# Mutating a nanobody against glutaredoxin-1

The target was glutaredoxin-1 from Protostomia: MNSKAFVDGLIKSNKVVVFSKSYCPYCHKAKAALETQNLKPGAMEWLEIENRPDCNEIQDYLQSITGGRSVPRVFINQKFFGGGDDTAAAAKNGKLAQLLKEAGAV

The starting nanobody, numbered sequentially along its chain, was: QVQLVESGGGLVQPGRSLRLSCAASGYDISLHYSAWYRQAPGKQRELVASIIKNGVAVYADSVKGRFTISRDNGKNTVYLQMNSLKPEDTAVYYCNVRDNEYWGQGTQVTVSS

In silico complex, binder last:
Amino acid sequence: MNSKAFVDGLIKSNKVVVFSKSYCPYCHKAKAALETQNLKPGAMEWLEIENRPDCNEIQDYLQSITGGRSVPRVFINQKFFGGGDDTAAAAKNGKLAQLLKEAGAV
Amino acid sequence: QVQLVESGGGLVQPGRSLRLSCAASGYDISLHYSAWYRQAPGKQRELVASIIKNGVAVYADSVKGRFTISRDNGKNTVYLQMNSLKPEDTAVYYCNVRDNEYWGQGTQVTVSS
């Protein structure tokens, strides 16, 4: 499994990437926040990793590049942005809309 | 509306090859990653292969080195080349795009002597 290349490829190729687990409440929080933003078609990839055979490898790599294994891991414009609470707060204060506009995601 | 139509399945002997196709309409496959899943009788649906926009692909360990996922964006079609087929590969194969959002009806692959 080439999980580093897969994760890097997702981040490089997409304006917004979220690594998620379908049962995670913080992932639901991030999704709700991002769904308020009228993203362009193809601007976001949302990956549920819990049932992937490379789930642990993906989380290990995410830890090495972001400082944490926890989901969600939200990337905007090829940079780590934050988790679910960060994303929700940024939606409320207008920062998320600004970052997405700067990324060309809206 | 989005439609995904799988084809290319069939009954083959062990060691043979099949190529599955997934033709999409109402959806541009170049916008998101694509995947193939399979479901054997009595088992949960499992990921076989996925491919992202830039062509990077990952495979389940059970098919690595034997199966190849690819896309032709001009034909709006996702492929699965399956070589060296084994009885354990017997399943209904499903095309999936946009992370479980759109599914085809599936195509049966049966590997039996």

All structures and changes in binding described here were predicted, not measured.

## Round 1: L31R+Y59G

L31R+Y59G was predicted to bind far more weakly than the reference, the best design so far (here, the starting nanobody). The binder's L31, in CDR1, had packed against target P41 and G42, while Y59, in CDR2, grazed target M1. The variant could not be placed reliably, but a charged arginine may have suited that uncharged loop patch poorly.

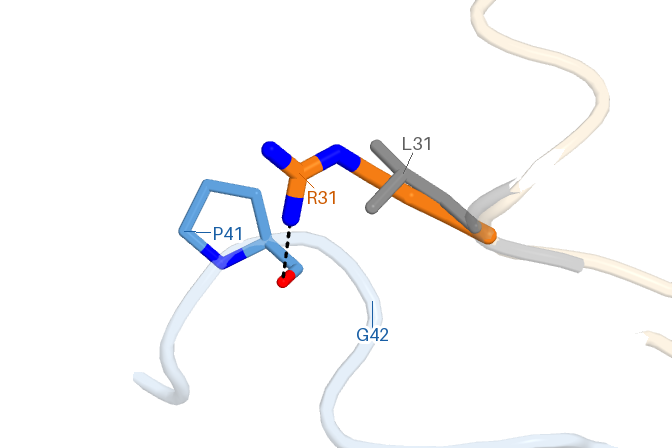
L31R beside target P41 and G42, with the old side chain gray, the new one orange and target residues blue. Dashes in these pictures mark polar contacts in a single prediction; the text follows the consensus of the predictions, so the two can differ.

## Round 2: S50K+V56Y

S50K+V56Y scored far below the reference. In CDR2, S50 had lightly touched target F6 and R52, and V56 had rested on A5 and F6 of the target's first helix. No dependable pose emerged. Both replacements were larger, and lysine may also have brought positive charge too near target R52.

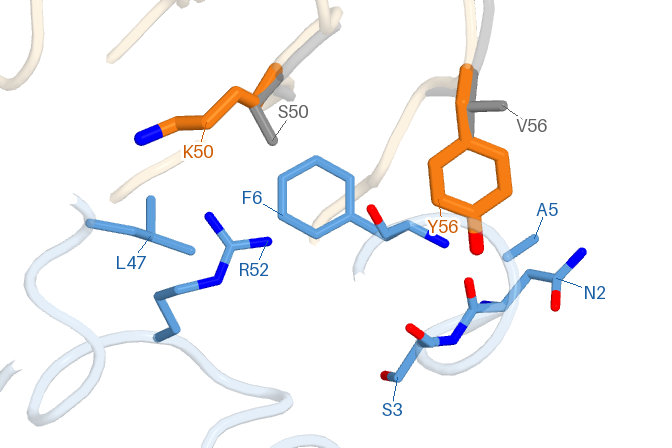
V56Y and S50K laid onto the earlier design's pose, near target A5, F6, L47 and R52.

## Round 3: S50W+D99S

With S50W+D99S, predicted affinity fell sharply. D99, in CDR3, had packed on target W46 and hydrogen-bonded to the backbone of E48, despite that residue's like charge. Serine removed the charge but perhaps lacked the reach for the bond, while tryptophan may have crowded position 50. The uncertain model could not settle this.

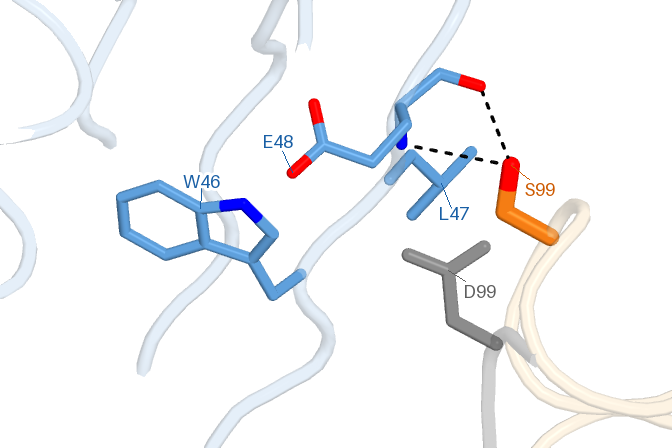
D99S beside target W46, L47 and E48.

## Round 4: L31F+I52G

L31F+I52G was predicted to be very damaging. The binder's I52, in CDR2, had lain across F6, G9 and L10 on the target helix. Glycine stripped away that hydrophobic side chain, a plausible cost, although the ring introduced at position 31 may also have mattered. No trustworthy arrangement was found.

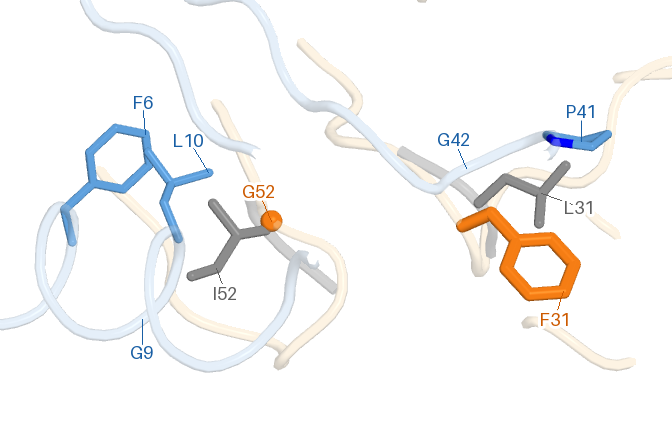
I52G and L31F laid onto the earlier design's pose, with target F6, G9, L10, P41 and G42.

## Round 5: H32W+V56W

Predicted binding was greatly reduced by H32W+V56W, and the pose was unresolved. H32, in CDR1, had packed against and hydrogen-bonded to target E45. Tryptophan may have been unable to reproduce that geometry, or may have been too bulky in V56's place against the helix.

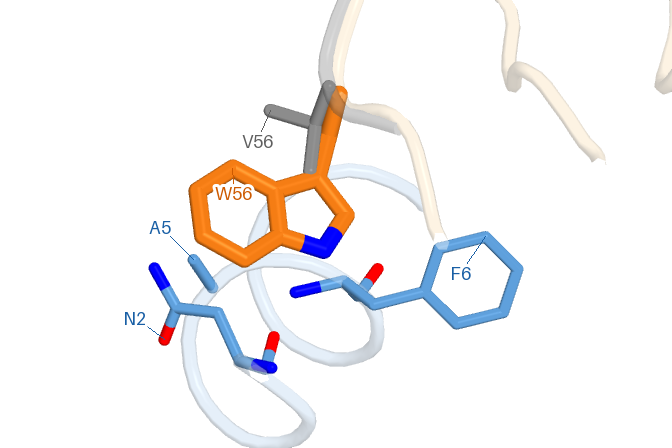
V56W laid onto the earlier design's pose, beside target N2, A5 and F6.

## Round 6: L31V+V56I

L31V+V56I scored far below the reference. Both mutations kept hydrophobic side chains, shortening the one facing target P41 and G42 and lengthening the one facing A5 and F6. With no reliable new contacts to inspect, so large a loss went unexplained.

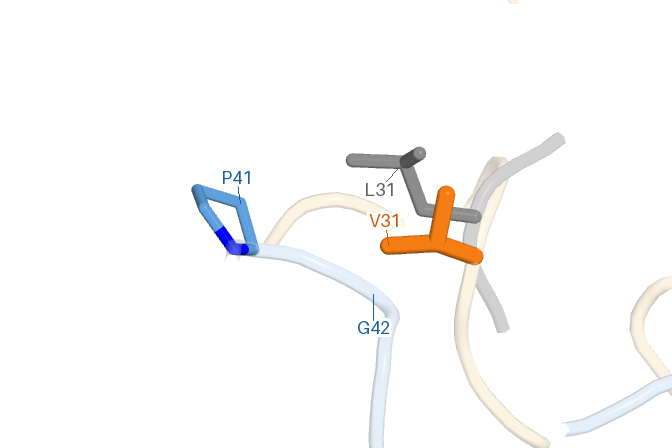
L31V beside target P41 and G42.

## Round 7: I52P+N54R

Predicted affinity dropped steeply with I52P+N54R. Proline may have distorted CDR2 and lost I52's packing on the target helix. Arginine put a long, charged chain where N54 had only brushed target G9 and S13. The model was too doubtful to assign blame.

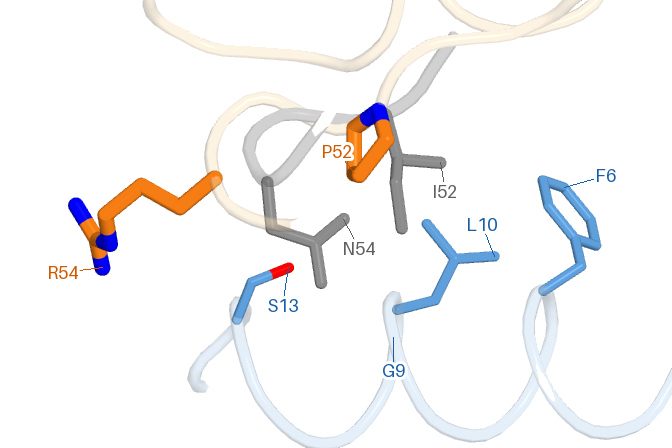
I52P and N54R with target F6, G9, L10 and S13.

## Round 8: Y33F+V56Y

Y33F+V56Y was predicted to bind more weakly. Y33, in CDR1, had packed on target E45 and L47 and hydrogen-bonded to E45 through its own backbone. Phenylalanine removed only a hydroxyl, which made the enlarged residue 56 a suspect, though no convincing pose supported that inference.

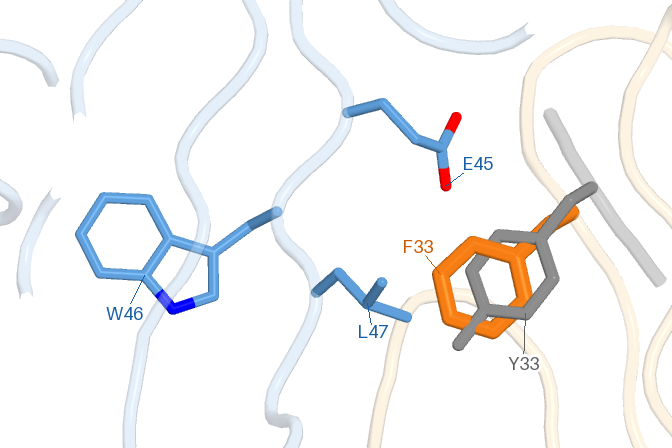
Y33F beside target E45, W46 and L47.

## Round 9: H32M+Y33H

H32M+Y33H was predicted to be highly damaging, and its placement remained uncertain. Both original residues had contacted E45 on the target's strand. Methionine could not supply histidine's side-chain hydrogen bond, and histidine at position 33 offered a more polar partner to the hydrophobic target L47.

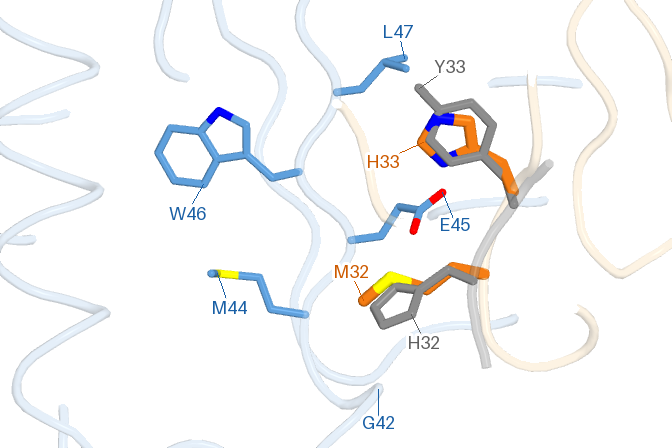
Y33H and H32M with target G42, M44, E45, W46 and L47.

## Round 10: L31V+Y33F

L31V+Y33F scored far below the reference, again without a credible pose. L31V had now appeared in two large predicted losses, suggesting that valine fell short of target P41 and G42. It was never tested alone, however, and Y33F had also accompanied a loss.

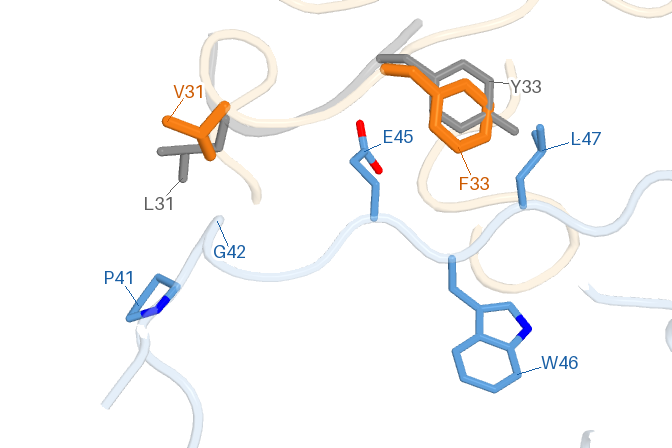
Y33F and L31V with target P41, G42, E45, W46 and L47.

## Round 11: Y33M+V58Q

Y33M+V58Q was predicted to bind more tightly and became the reference. M33 kept tyrosine's backbone hydrogen bond and its packing on target E45 and L47, and also reached F6, perhaps because a flexible chain fitted better than a ring.

In CDR2, V58 had packed only on target F6. Q58 kept that contact, added packing on M1 and hydrogen-bonded to the backbone of N2. Elsewhere, binder V56 lost its packing on target A5. Either mutation could have driven the gain.

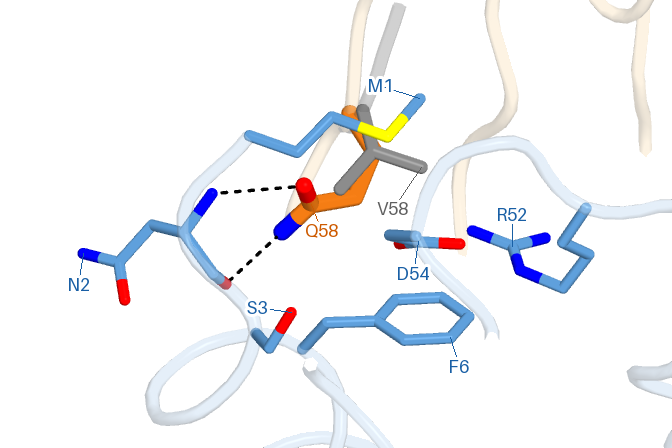
V58Q among target M1, N2, S3, F6, R52 and D54.

## Round 12: I52L+N54Y

Predicted binding was reduced by I52L+N54Y, so the pair was dropped. L52 packed on target F6, G9 and L10 as isoleucine had, and Y54 packed on S13 as asparagine had in the new reference. The unchanged contacts did not explain the decline.

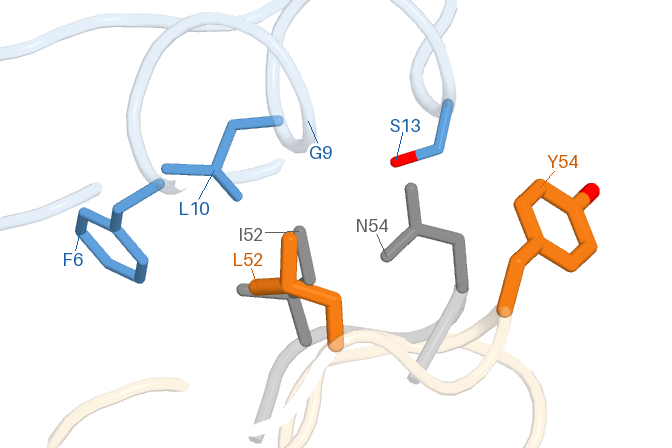
I52L and N54Y with target F6, G9, L10 and S13.

## Round 13: N54G+Y59F

Predicted affinity rose with N54G+Y59F, and both mutations were carried forward. G54 only skimmed target S13, where asparagine had packed, and F59 grazed M1 just as tyrosine had. The contacts offered no explanation, though glycine may have eased the CDR2 turn.

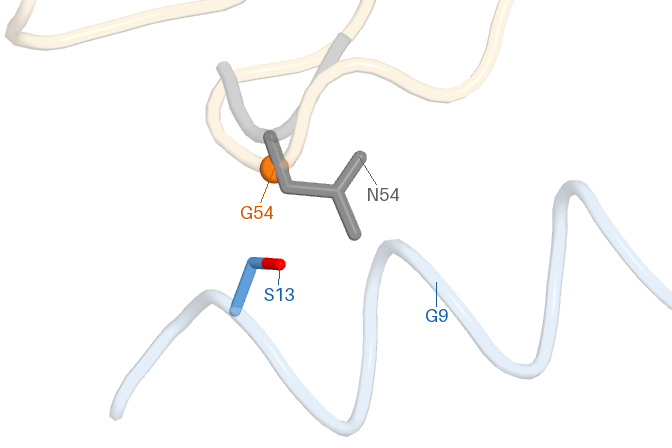
N54G near target G9 and S13.

## Round 14: S50F+K53N

S50F+K53N scored far below the reference, which stayed in place. K53, in CDR2, had hydrogen-bonded to target N14 and the backbone of G42, a span that the shorter asparagine probably could not cover. Phenylalanine may also have crowded target F6, although the variant's position was too uncertain to tell.

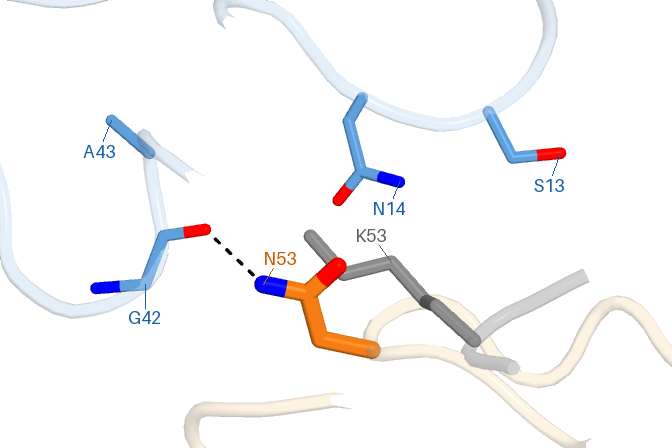
K53N near target S13, N14, G42 and A43.

## Round 15: I52T+K53E

I52T+K53E was predicted to bind much more weakly, with no well-defined pose, and was discarded. Threonine offered less hydrophobic surface to the target helix. Glutamate, unlike lysine, could not donate a hydrogen bond to the backbone carbonyl of target G42, and may have been repelled by E45.

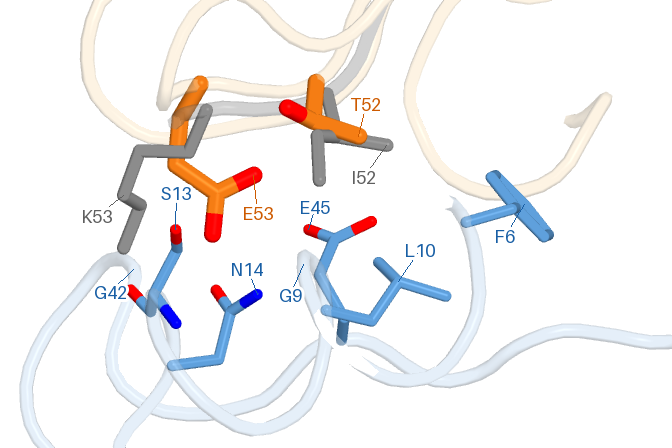
K53E and I52T laid onto the earlier design's pose, with target F6, L10, N14, G42 and E45.

## Round 16: S50V+D99N

S50V+D99N was predicted to be advantageous and became the reference. V50 packed on target F6, which serine had scarcely reached, suggesting room for a small hydrophobic group. N99 kept the packing on target L47 that D99 had made in the previous reference, but hydrogen-bonded to the backbone of W46 instead of E48. A neutral amide may have suited this acidic neighborhood while preserving aspartate's reach.

Elsewhere, binder M33 shifted from target F6 to L10, and framework D61 gained a hydrogen bond to the backbone of target M1. The two mutations' contributions could not be separated.

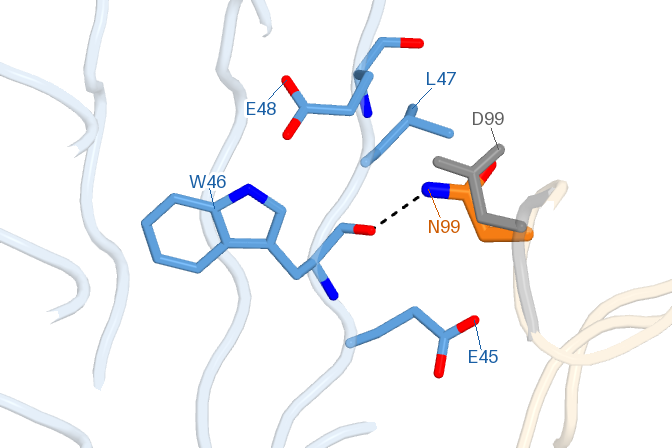
D99N beside target E45, W46, L47 and E48.

## The resulting design

The best design carried Y33M+S50V+N54G+V58Q+Y59F+D99N. It scored far above the starting nanobody, and its interface was modelled with confidence.

Its sequence was: QVQLVESGGGLVQPGRSLRLSCAASGYDISLHMSAWYRQAPGKQRELVAVIIKGGVAQFADSVKGRFTISRDNGKNTVYLQMNSLKPEDTAVYYCNVRNNEYWGQGTQVTVSS

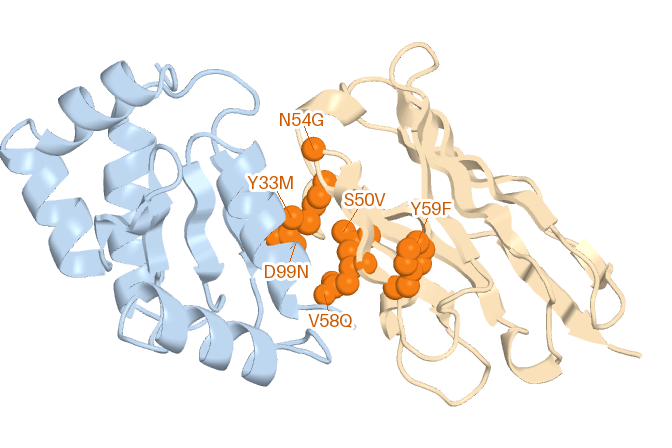
The final complex, with the target pale blue, the binder pale orange and side chains that differ from the start as orange spheres.

## What this target wants from a binder

The predictions favored aliphatic or methionine side chains against the target's hydrophobic patch: binder V50 on F6, I52 on F6, G9 and L10, and M33 on L10 and L47. Binder L31 covered the target's P41 and G42.

Around that patch, they favored polar groups with enough reach to hydrogen-bond. In the final model, binder H32 bonded to target E45 and the M44 backbone, K53 to N14 and the G42 backbone, and N99 to the W46 backbone. Binder Q58 packed on target M1 and F6 while bonding to R52 and D54.

The predictions disfavored large residues at binder position 50, anything tried that was larger than valine at 56, and arginine or tyrosine at 54, where glycine was retained. Every variant replacing L31, H32, I52 or K53 also scored lower, even with conservative substitutions. Because all mutations came in pairs, these preferences remain inferences about individual positions.